Q: The target is a nucleotide-binding domain-containing protein from Alphaproteobacteria.

Target sequence: MHQPTVLRSLHLQSPTWQNAEHVSRNVQVFAEYCSSQYSITRHRISSGEALPPRGGLWFDVRVNKFQTVPNDCYVRWRITNTGAVAMALNKGCGGFEKPIDAYRRWESLEYRGVHMAEAFIIRKADNRLVGFSDPFYVVIQ

Starting antibody Fv, numbered sequentially along each chain: VH: QVQLVQSGAEVKKPGASVKVSCKASGYTFTDLGSSWVRQAPGQGLEWMGVIQGDGSTKYAQKLQGRVTMTTDTSTSTAYMELRSLRSDDTAVYYCARNDSSGKLVWGQGTTVTVSS VL: DIQMTQSPSSLSASVGDRVTITCRASEDIFLFASWYQQKPGKAPKLLIYAADILETGVPSRFSGSGSGTDFTLTISSLQPEDFATYYCQQDTPDNTFGQGTKLEIK

The predicted pose of the binder on its target:
């Protein structure tokens, strides 16, 4: 019996940027588990940690492990949602989304499956990609 | 050391307004949101609301219509304005924010006294 | 609104004692409960979030447990600096606090 596993976006929106002369991969996504985007407290989680479909995540980004994104750059987020329910609702992937709070992005935990968050750092002066992260994996069960 | 510094104590009459400021110092704060909590004398803590870095807000239902929260990102300062003050608004008002490591940091508190 | 009911309202204990404070939510809040310590004239200090996770810098004698509606803060061996008022808080959209538990030195 064939058991399909899908850990990729089915729809990729074309970015509005081109690569800079050097594109860093030293970009790290972090996630904090919260009951809502208005929660006072937050709980750091690891990539790939299994979570129930309750509450949501604040995604944040650092460069060079601990540094904030430079002020001459902006951030875009790509959230890729997988699983039969997300695909049936045409929510399997989004385009590039703006941060909601500083560089951070809130996402509710709604659809079972494996989901990914990716951060893209773009230089404002010439609109060129200067860095992007590995995927941060979210397992909703 | 990172701190949140709030504006000084205020004495107001019923019907007036008060605007409390909360300024972040240090490089560990970004344009993160601010929560506001108050505490009447001898009473427990009461959540008032939150403002996010993009200016979006959520207020406690009992304060809806009387409270406005704003930010000035150029000065790293959050503001809470409470209008139509009543004597039961007498309290210490606290701001709270997460620093860049995720730790919750509190301001020192601002005493607001509402008396005739 | 979700109500958080703490028990007891106050208690007296000696240095070295084990202390337990409970909090009950009026609805299921999963694991989204937090515990705060507050000393007179000072801002609250977060001790525990997500029911059982210690905030950075909080001594390991503090612990939390529970899920759903019933939550517990435990101090395993009281120190002189632990005499304070303790609040639980549900960390769902309305962010309500319990009424507080005053812990006094015996």
């Amino acid at each position: 019996m064939h058991q399909p596993t899908v850990l990729r976006s089915l729809h990729l929106q074309s970015p509005t940027w081109q690569n800079a002369e050097h594109v860093s991969r030293n970009v790290q996504v972090f996630a904090e588990y919260c009951s809502s985007q208005y929660s006072i407290t937050r709980h750091r989680i690891s990539s790939g940690e299994a979570l129930p479909p309750r509450g949501g995540l604040w995604f944040d980004v650092r460069v060079n492990k601990f540094q904030t994104v430079p002020n001459d750059c902006y951030v875009r987020w790509r959230i890729t949602n997988t699983g039969a329910v997300a695909m049936a609702l045409n929510k399997g992937c989004g385009g590039f989304e703006k941060p909601i709070d500083a560089y951070r992005r809130w996402e509710s935990l709604e659809y079972r499956g494996v989901h990914m968050a990716e951060a893209f750092i773009i230089r404002k002066a010439d609109n060129r990609l200067v860095g992007f992260s590995d995927p941060f994996y979210v397992v909703i069960q | 050391q990172v701190q949140l510094v709030q504006s000084g104590a205020e004495v107001k009459k019923p019907g007036a307004s008060v605007k409390v400021s909360c300024k972040a110092s240090g490089y560990t704060f970004t344009d993160l949101g601010s929560s506001w909590v108050r505490q009447a004398p001898g009473q427990g803590l009461e959540w008032m609301g939150v403002i996010q870095g993009d200016g979006s807000t959520k207020y406690a239902q009992k304060l809806q219509g009387r409270v406005t929260m704003t930010t000035d990102t150029s000065t790293s300062t959050a503001y809470m304005e409470l209008r139509s003050l009543r004597s039961d608004d007498t309290a210490v008002y606290y701001c709270a924010r997460n620093d860049s490591s995720g730790k919750l940091v509190w301001g020192q508190g601002t005493t607001v006294t509402v008396s005739s | 609104d979700i109500q958080m009911t703490q028990s007891p309202s106050s208690l007296s204990a000696s240095v070295g004692d084990r202390v337990t404070i409970t909090c009950r939510a009026s609805e299921d809040i999963f694991l989204f409960a937090s515990w705060y310590q507050q000393k007179p004239g000072k801002a609250p200090k977060l001790l525990i979030y997500a029911a059982d996770i210690l905030e950075t810098g909080v001594p390991s004698r503090f612990s939390g447990s529970g899920s759903g509606t019933d939550f517990t803060l435990t101090i395993s061996s009281l120190q002189p600096e632990d005499f304070a008022t303790y609040y639980c808080q549900q960390d769902t959209p309305d962010n309500t606090f319990g009424q507080g538990t005053k812990l006094e030195i015996k």

A: Every structure and binding outcome here is a computer prediction, not a measurement.

Q: With H: and L: marking the antibody's heavy and light chains, and target residues unprefixed, is H:G33I favourable for binding?

A: Favourable, by the prediction. The starting design has no reliable pose, whereas the new isoleucine in CDR-H1 rests against W58 and D101. Glycine has no side chain, so the added nonpolar surface plausibly helps seat the loop. This becomes the best design so far.

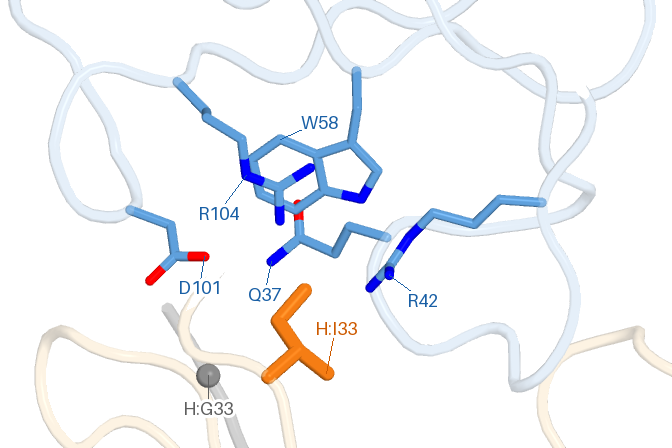
H:G33I near target W58 and D101, with the old residue gray, the new one orange and the target blue. Throughout, dashed lines are the polar contacts of just the one model drawn; the discussion ignores those that don't recur across predictions.

Q: How do L:D28E, L:I29V and L:I53F together change binding?

A: They erode predicted binding severely, and are dropped. L:D28 forms a salt bridge with R54, L:I29 grazes that arginine, and L:I53 lies against H43. The variant has no dependable pose, and the blame cannot be divided.

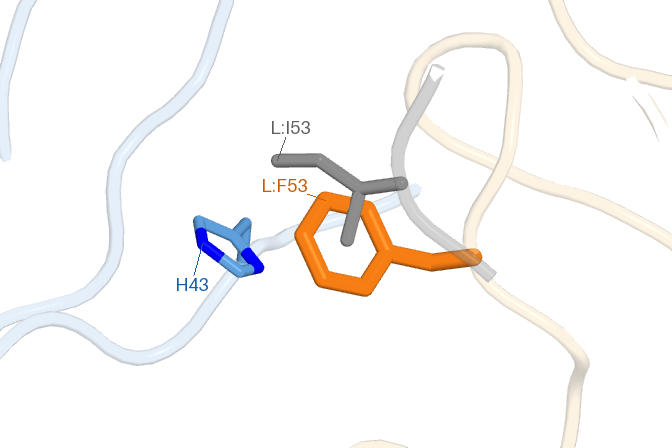
L:I53F beside target H43.

Q: Is L:T92P an improvement or a regression over the best design so far?

A: A predicted regression, so threonine stays. L:T92 in CDR-L3 only brushes S35, which hardly explains why the pose becomes uncertain. Proline may restrict the loop's backbone unfavourably.

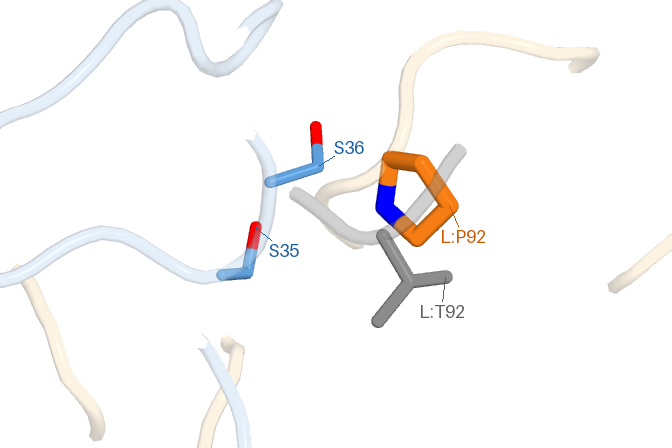
L:T92P overlaid on the earlier pose, near target S35 and S36.

Q: Do H:Q52R, H:N98P and L:D91H raise, lower or preserve binding?

A: They raise predicted binding greatly. In CDR-H2, H:R52 keeps glutamine's packing against Y38 and W58 and adds a hydrogen bond to Q37. H:P98 gives up a hydrogen bond to R42 and just reaches I40. L:H91 loses aspartate's bonds to S39 and T41 but bonds to S35 through both backbone and side chain.

Meanwhile, H:I33 shifts from W58 to Y38 and I40, and the H:T30 backbone bonds to R104. No single mutation can take the credit, and all three join the best design so far.

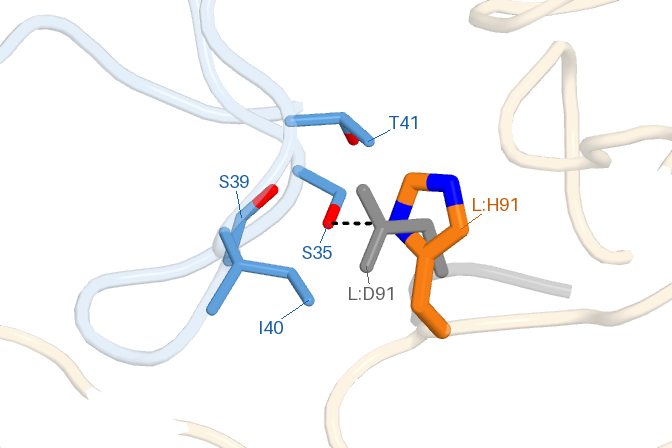
L:D91H among target S35, S39, I40 and T41.

Q: How does L:F32D alter the interaction?

A: The modelled interaction is greatly diminished, with no trustworthy pose, so phenylalanine stays. Its ring in CDR-L1 covers Y33, S35, R54 and G55. A small, charged aspartate presumably cannot replace that broad surface, even with an arginine nearby.

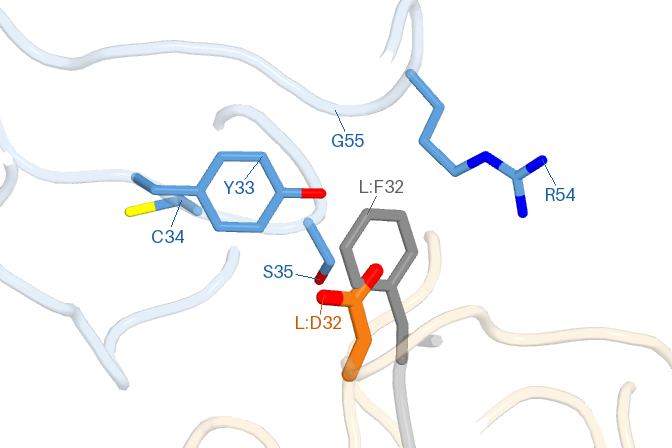
L:F32D beside target Y33, S35, R54 and G55.

Q: What happens to binding with H:S35N, H:D54S and L:F30H?

A: It is predicted to get much weaker, and the set is discarded. H:S35 sits against I40, L:F30 against P52 and R54, and H:D54 packs and makes a backbone bond with D101. Removing the like charge beside D101 sounds helpful, but this combination leaves no clear pose.

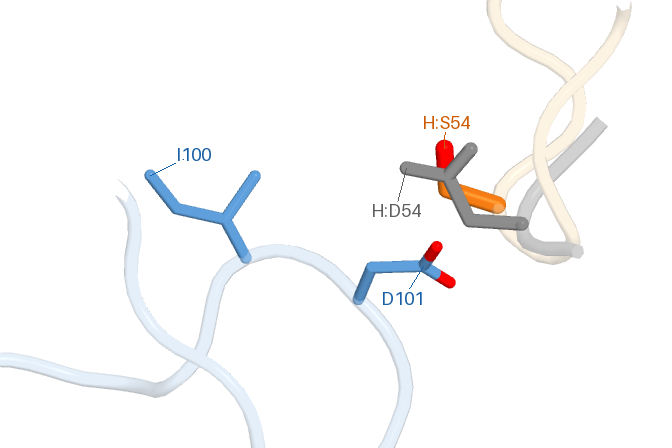
H:D54S near target I100 and D101.

Q: Are H:R52Q, H:G53S and L:I29V favourable?

A: Strongly unfavourable in the model, which finds no firm pose, so none is kept. The reversal removes the arginine that bonds to Q37, while H:G53 and L:I29 only skim D101 and R54. Losing that bond may matter, though the other mutations could also disturb their loops.

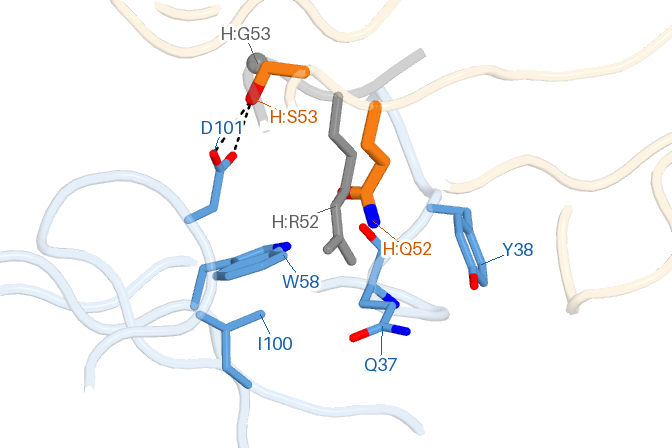
H:R52Q and H:G53S near target Q37, Y38, W58 and D101.

Q: What do H:D31E, H:L32M and L:I29N do to binding?

A: They sharply erode expected binding and are left behind, the pose again unresolved. H:D31 forms salt bridges with R42 and R104, while H:L32 and L:I29 make only glancing contacts. Glutamate keeps the charge but lengthens the reach, which might spoil the fit, although this trial doesn't isolate it.

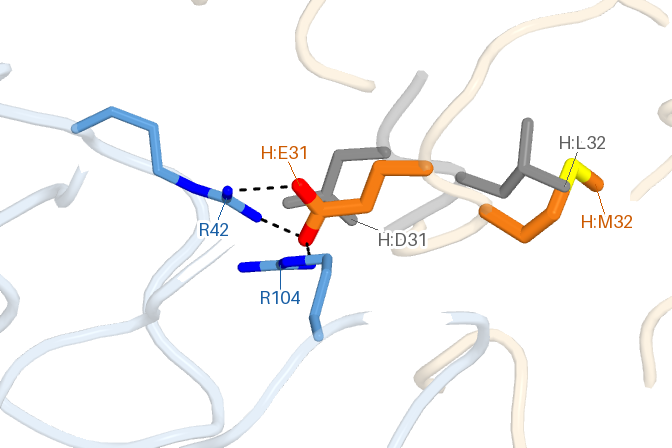
H:D31E and H:L32M near target R42 and R104.

Q: Is the variant with L:D28N, L:F32I and L:I53L an improvement or a regression?

A: A large predicted regression, without a convincing pose, so it is set aside. It removes the charge that pairs with R54, takes the ring off the Y33 patch and reshapes the side chain against H43. Isoleucine's hydrophobicity may be no substitute for a flat ring, but any of the three could contribute.

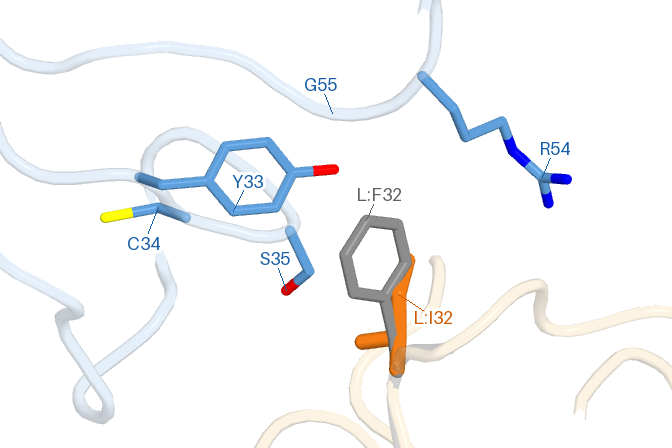
L:F32I overlaid on the earlier pose, near target Y33, S35, R54 and G55.

Q: Do H:R52I, H:L104Y and L:H91N raise or lower binding?

A: They lower computed binding substantially and are not retained. H:I52 still packs against Y38 and W58 but cannot hydrogen-bond to Q37. H:Y104 adds a bond to the I40 backbone, and L:N91 trades a side-chain bond to S35 for bonds to S39 and T41. CDR-H1 gains backbone bonds to D101, yet H:I33 leaves Y38 and I40, and H:T30 releases R104. The new bonds apparently don't compensate.

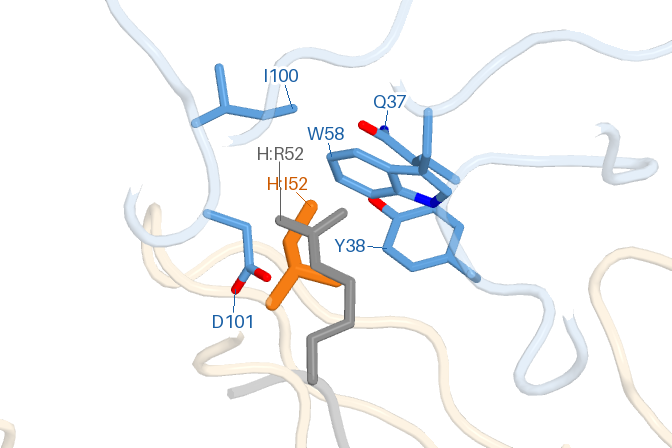
H:R52I beside target Q37, Y38 and W58.

Q: How does L:I29K affect the interaction?

A: It is predicted to be much diminished, with no settled pose, so isoleucine remains. Its faint contact with R54 explains little. Lysine brings a like charge near that arginine, but the variants carrying valine or asparagine here also fare badly, so isoleucine may instead support the shape of CDR-L1.

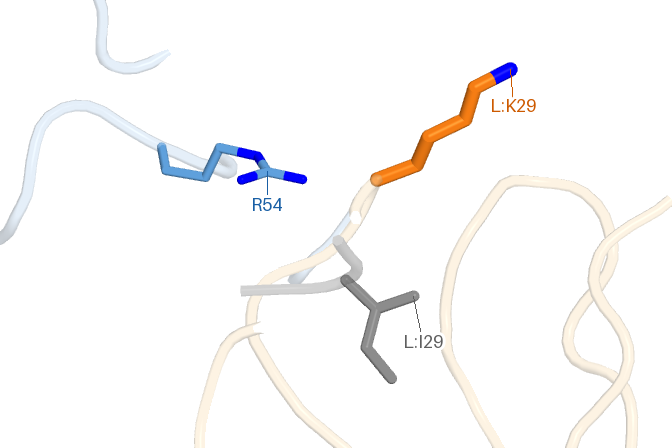
L:I29K overlaid on the earlier pose, near target R54.

Q: What happens if we go with H:I33Y, H:S56K and L:L31M?

A: Modelled binding gets far weaker, and the best design so far stands. H:Y33 bonds to the backbone of Q37 and Y38 and packs against Y38 and R42, but loses I40. H:K56 grazes Y38 as serine does, and L:M31 newly reaches Y33 and H43. However, H:T30 loses its bond to R104 and H:D31 its packing there, suggesting that the bulkier ring may displace CDR-H1.

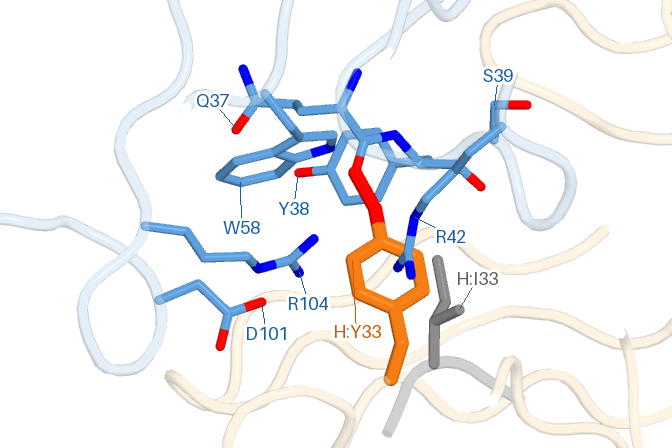
H:I33Y among target Q37, Y38, R42 and R104.

Q: Are H:T30L, H:I33E and L:F32K favourable or unfavourable?

A: Highly unfavourable, as predicted by the model, so they are dropped. No reliable pose remains. H:T30 bonds to R104 through its backbone, and the other two mutations put charges where nonpolar side chains cover Y38, I40 and the Y33 patch. Burying those charges is probably costly.

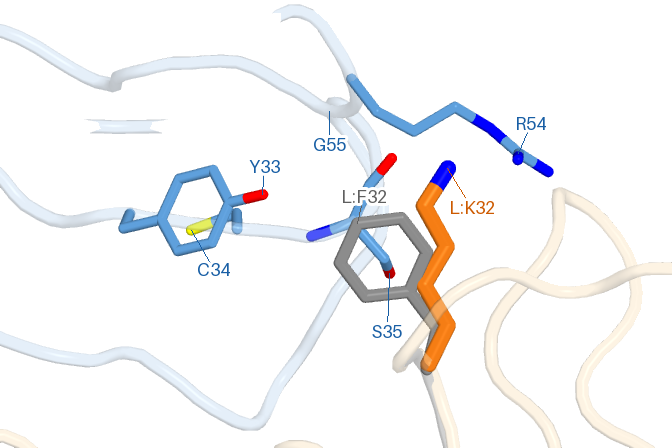
L:F32K overlaid on the earlier pose, near target Y33, S35, R54 and G55.

Q: How do H:I33F, H:S100E and L:H91N change binding?

A: They erode predicted binding heavily and are not adopted. H:F33 keeps Y38 and I40 and adds S39, while H:E100 gains a backbone bond to R44. L:N91 keeps the backbone bond to S35 but loses the side-chain one. These contacts don't account for so large a drop.

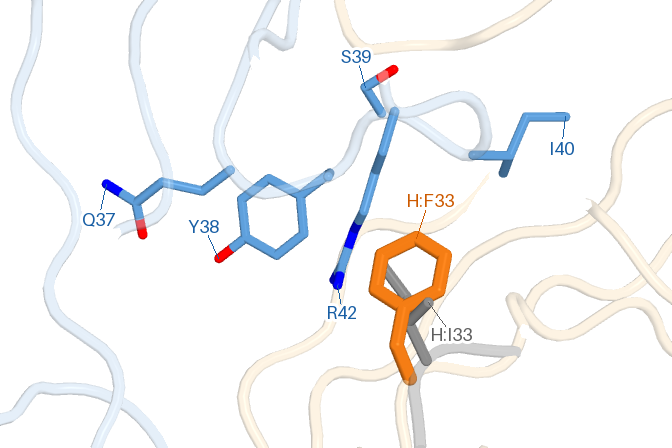
H:I33F beside target Y38, S39 and I40.

Q: Do H:F29Y, H:L104I and L:D52S make an improvement or a regression?

A: A predicted improvement, and all three are carried forward. H:Y29 hydrogen-bonds to R42, presumably through its new hydroxyl, where phenylalanine has no lasting contact. In CDR-H3, H:I104 extends leucine's packing on I40 to T41. Neither residue at L:52 steadily touches the target. H:T30 switches its bond from R104 to D60, and L:H91 loses its side-chain bond to S35. The credit belongs to the set.

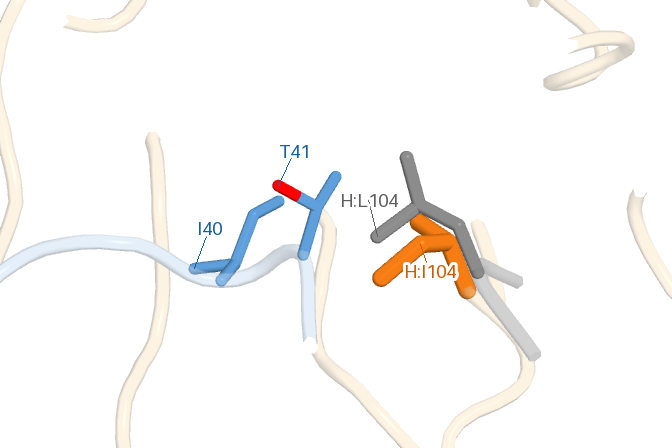
H:L104I beside target I40 and T41.

Q: Do H:D31M, H:S35D and L:S34Y raise, lower or preserve binding?

A: They lower expected binding drastically, leaving no credible pose, and are discarded. Methionine cannot form the salt bridges to R42 and R104, aspartate puts a charge by nonpolar I40, and tyrosine adds bulk where L:S34 just meets T41. Each is a plausible cause.

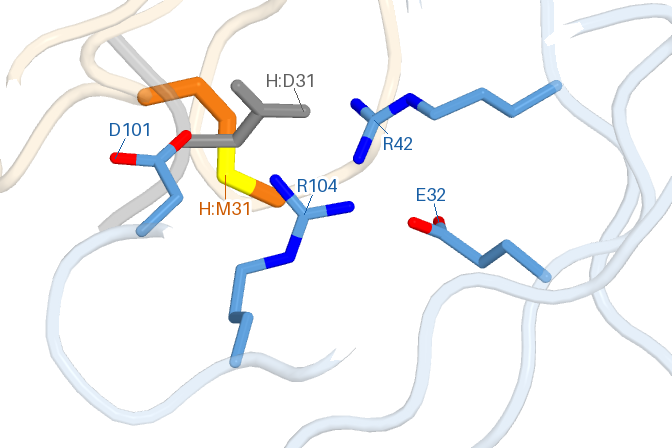
H:D31M near target E32, R42, D101 and R104.

Q: Which design is best overall?

A: The one combining H:F29Y, H:G33I, H:Q52R, H:N98P, H:L104I, L:D52S and L:D91H. It has a confident modelled interface and is predicted to bind far better than the start.

Final sequence: VH: QVQLVQSGAEVKKPGASVKVSCKASGYTYTDLISSWVRQAPGQGLEWMGVIRGDGSTKYAQKLQGRVTMTTDTSTSTAYMELRSLRSDDTAVYYCARPDSSGKIVWGQGTTVTVSS VL: DIQMTQSPSSLSASVGDRVTITCRASEDIFLFASWYQQKPGKAPKLLIYAASILETGVPSRFSGSGSGTDFTLTISSLQPEDFATYYCQQHTPDNTFGQGTKLEIK

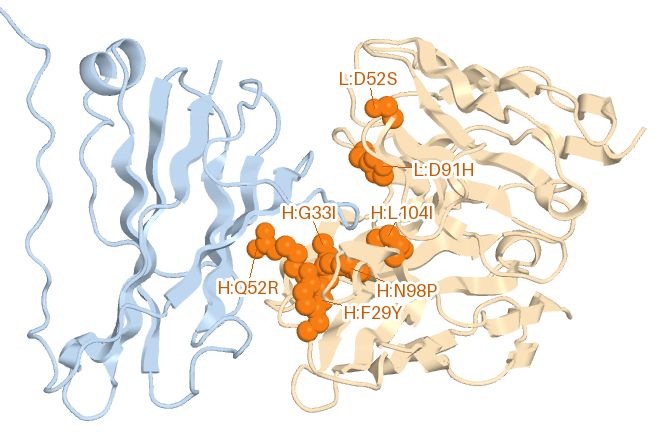
The final complex, with the target pale blue, the binder pale orange and side chains that differ from the start as orange spheres.

Q: What does this target want from a binder?

A: The predictions favour close packing over Y38, I40 and T41, using compact nonpolar side chains at H:33, H:98 and H:104, with H:R52 spanning Q37, Y38 and W58. Around that core, they favour aspartate at H:31 for R42 and R104, and hydroxyls at H:29 and H:30 for R42 and D60. On the light chain, they favour rings at L:30 and L:32 around R54, L:Y49 and L:I53 against H43, and L:H91 at S35.

Single mutations give the clearest evidence: isoleucine over glycine at H:33, and no aspartate at L:32, lysine at L:29 or proline at L:92. Combined trials argue more tentatively against rings at H:33, charges on the nonpolar patches, and extra hydrogen bonds that come at the expense of core packing.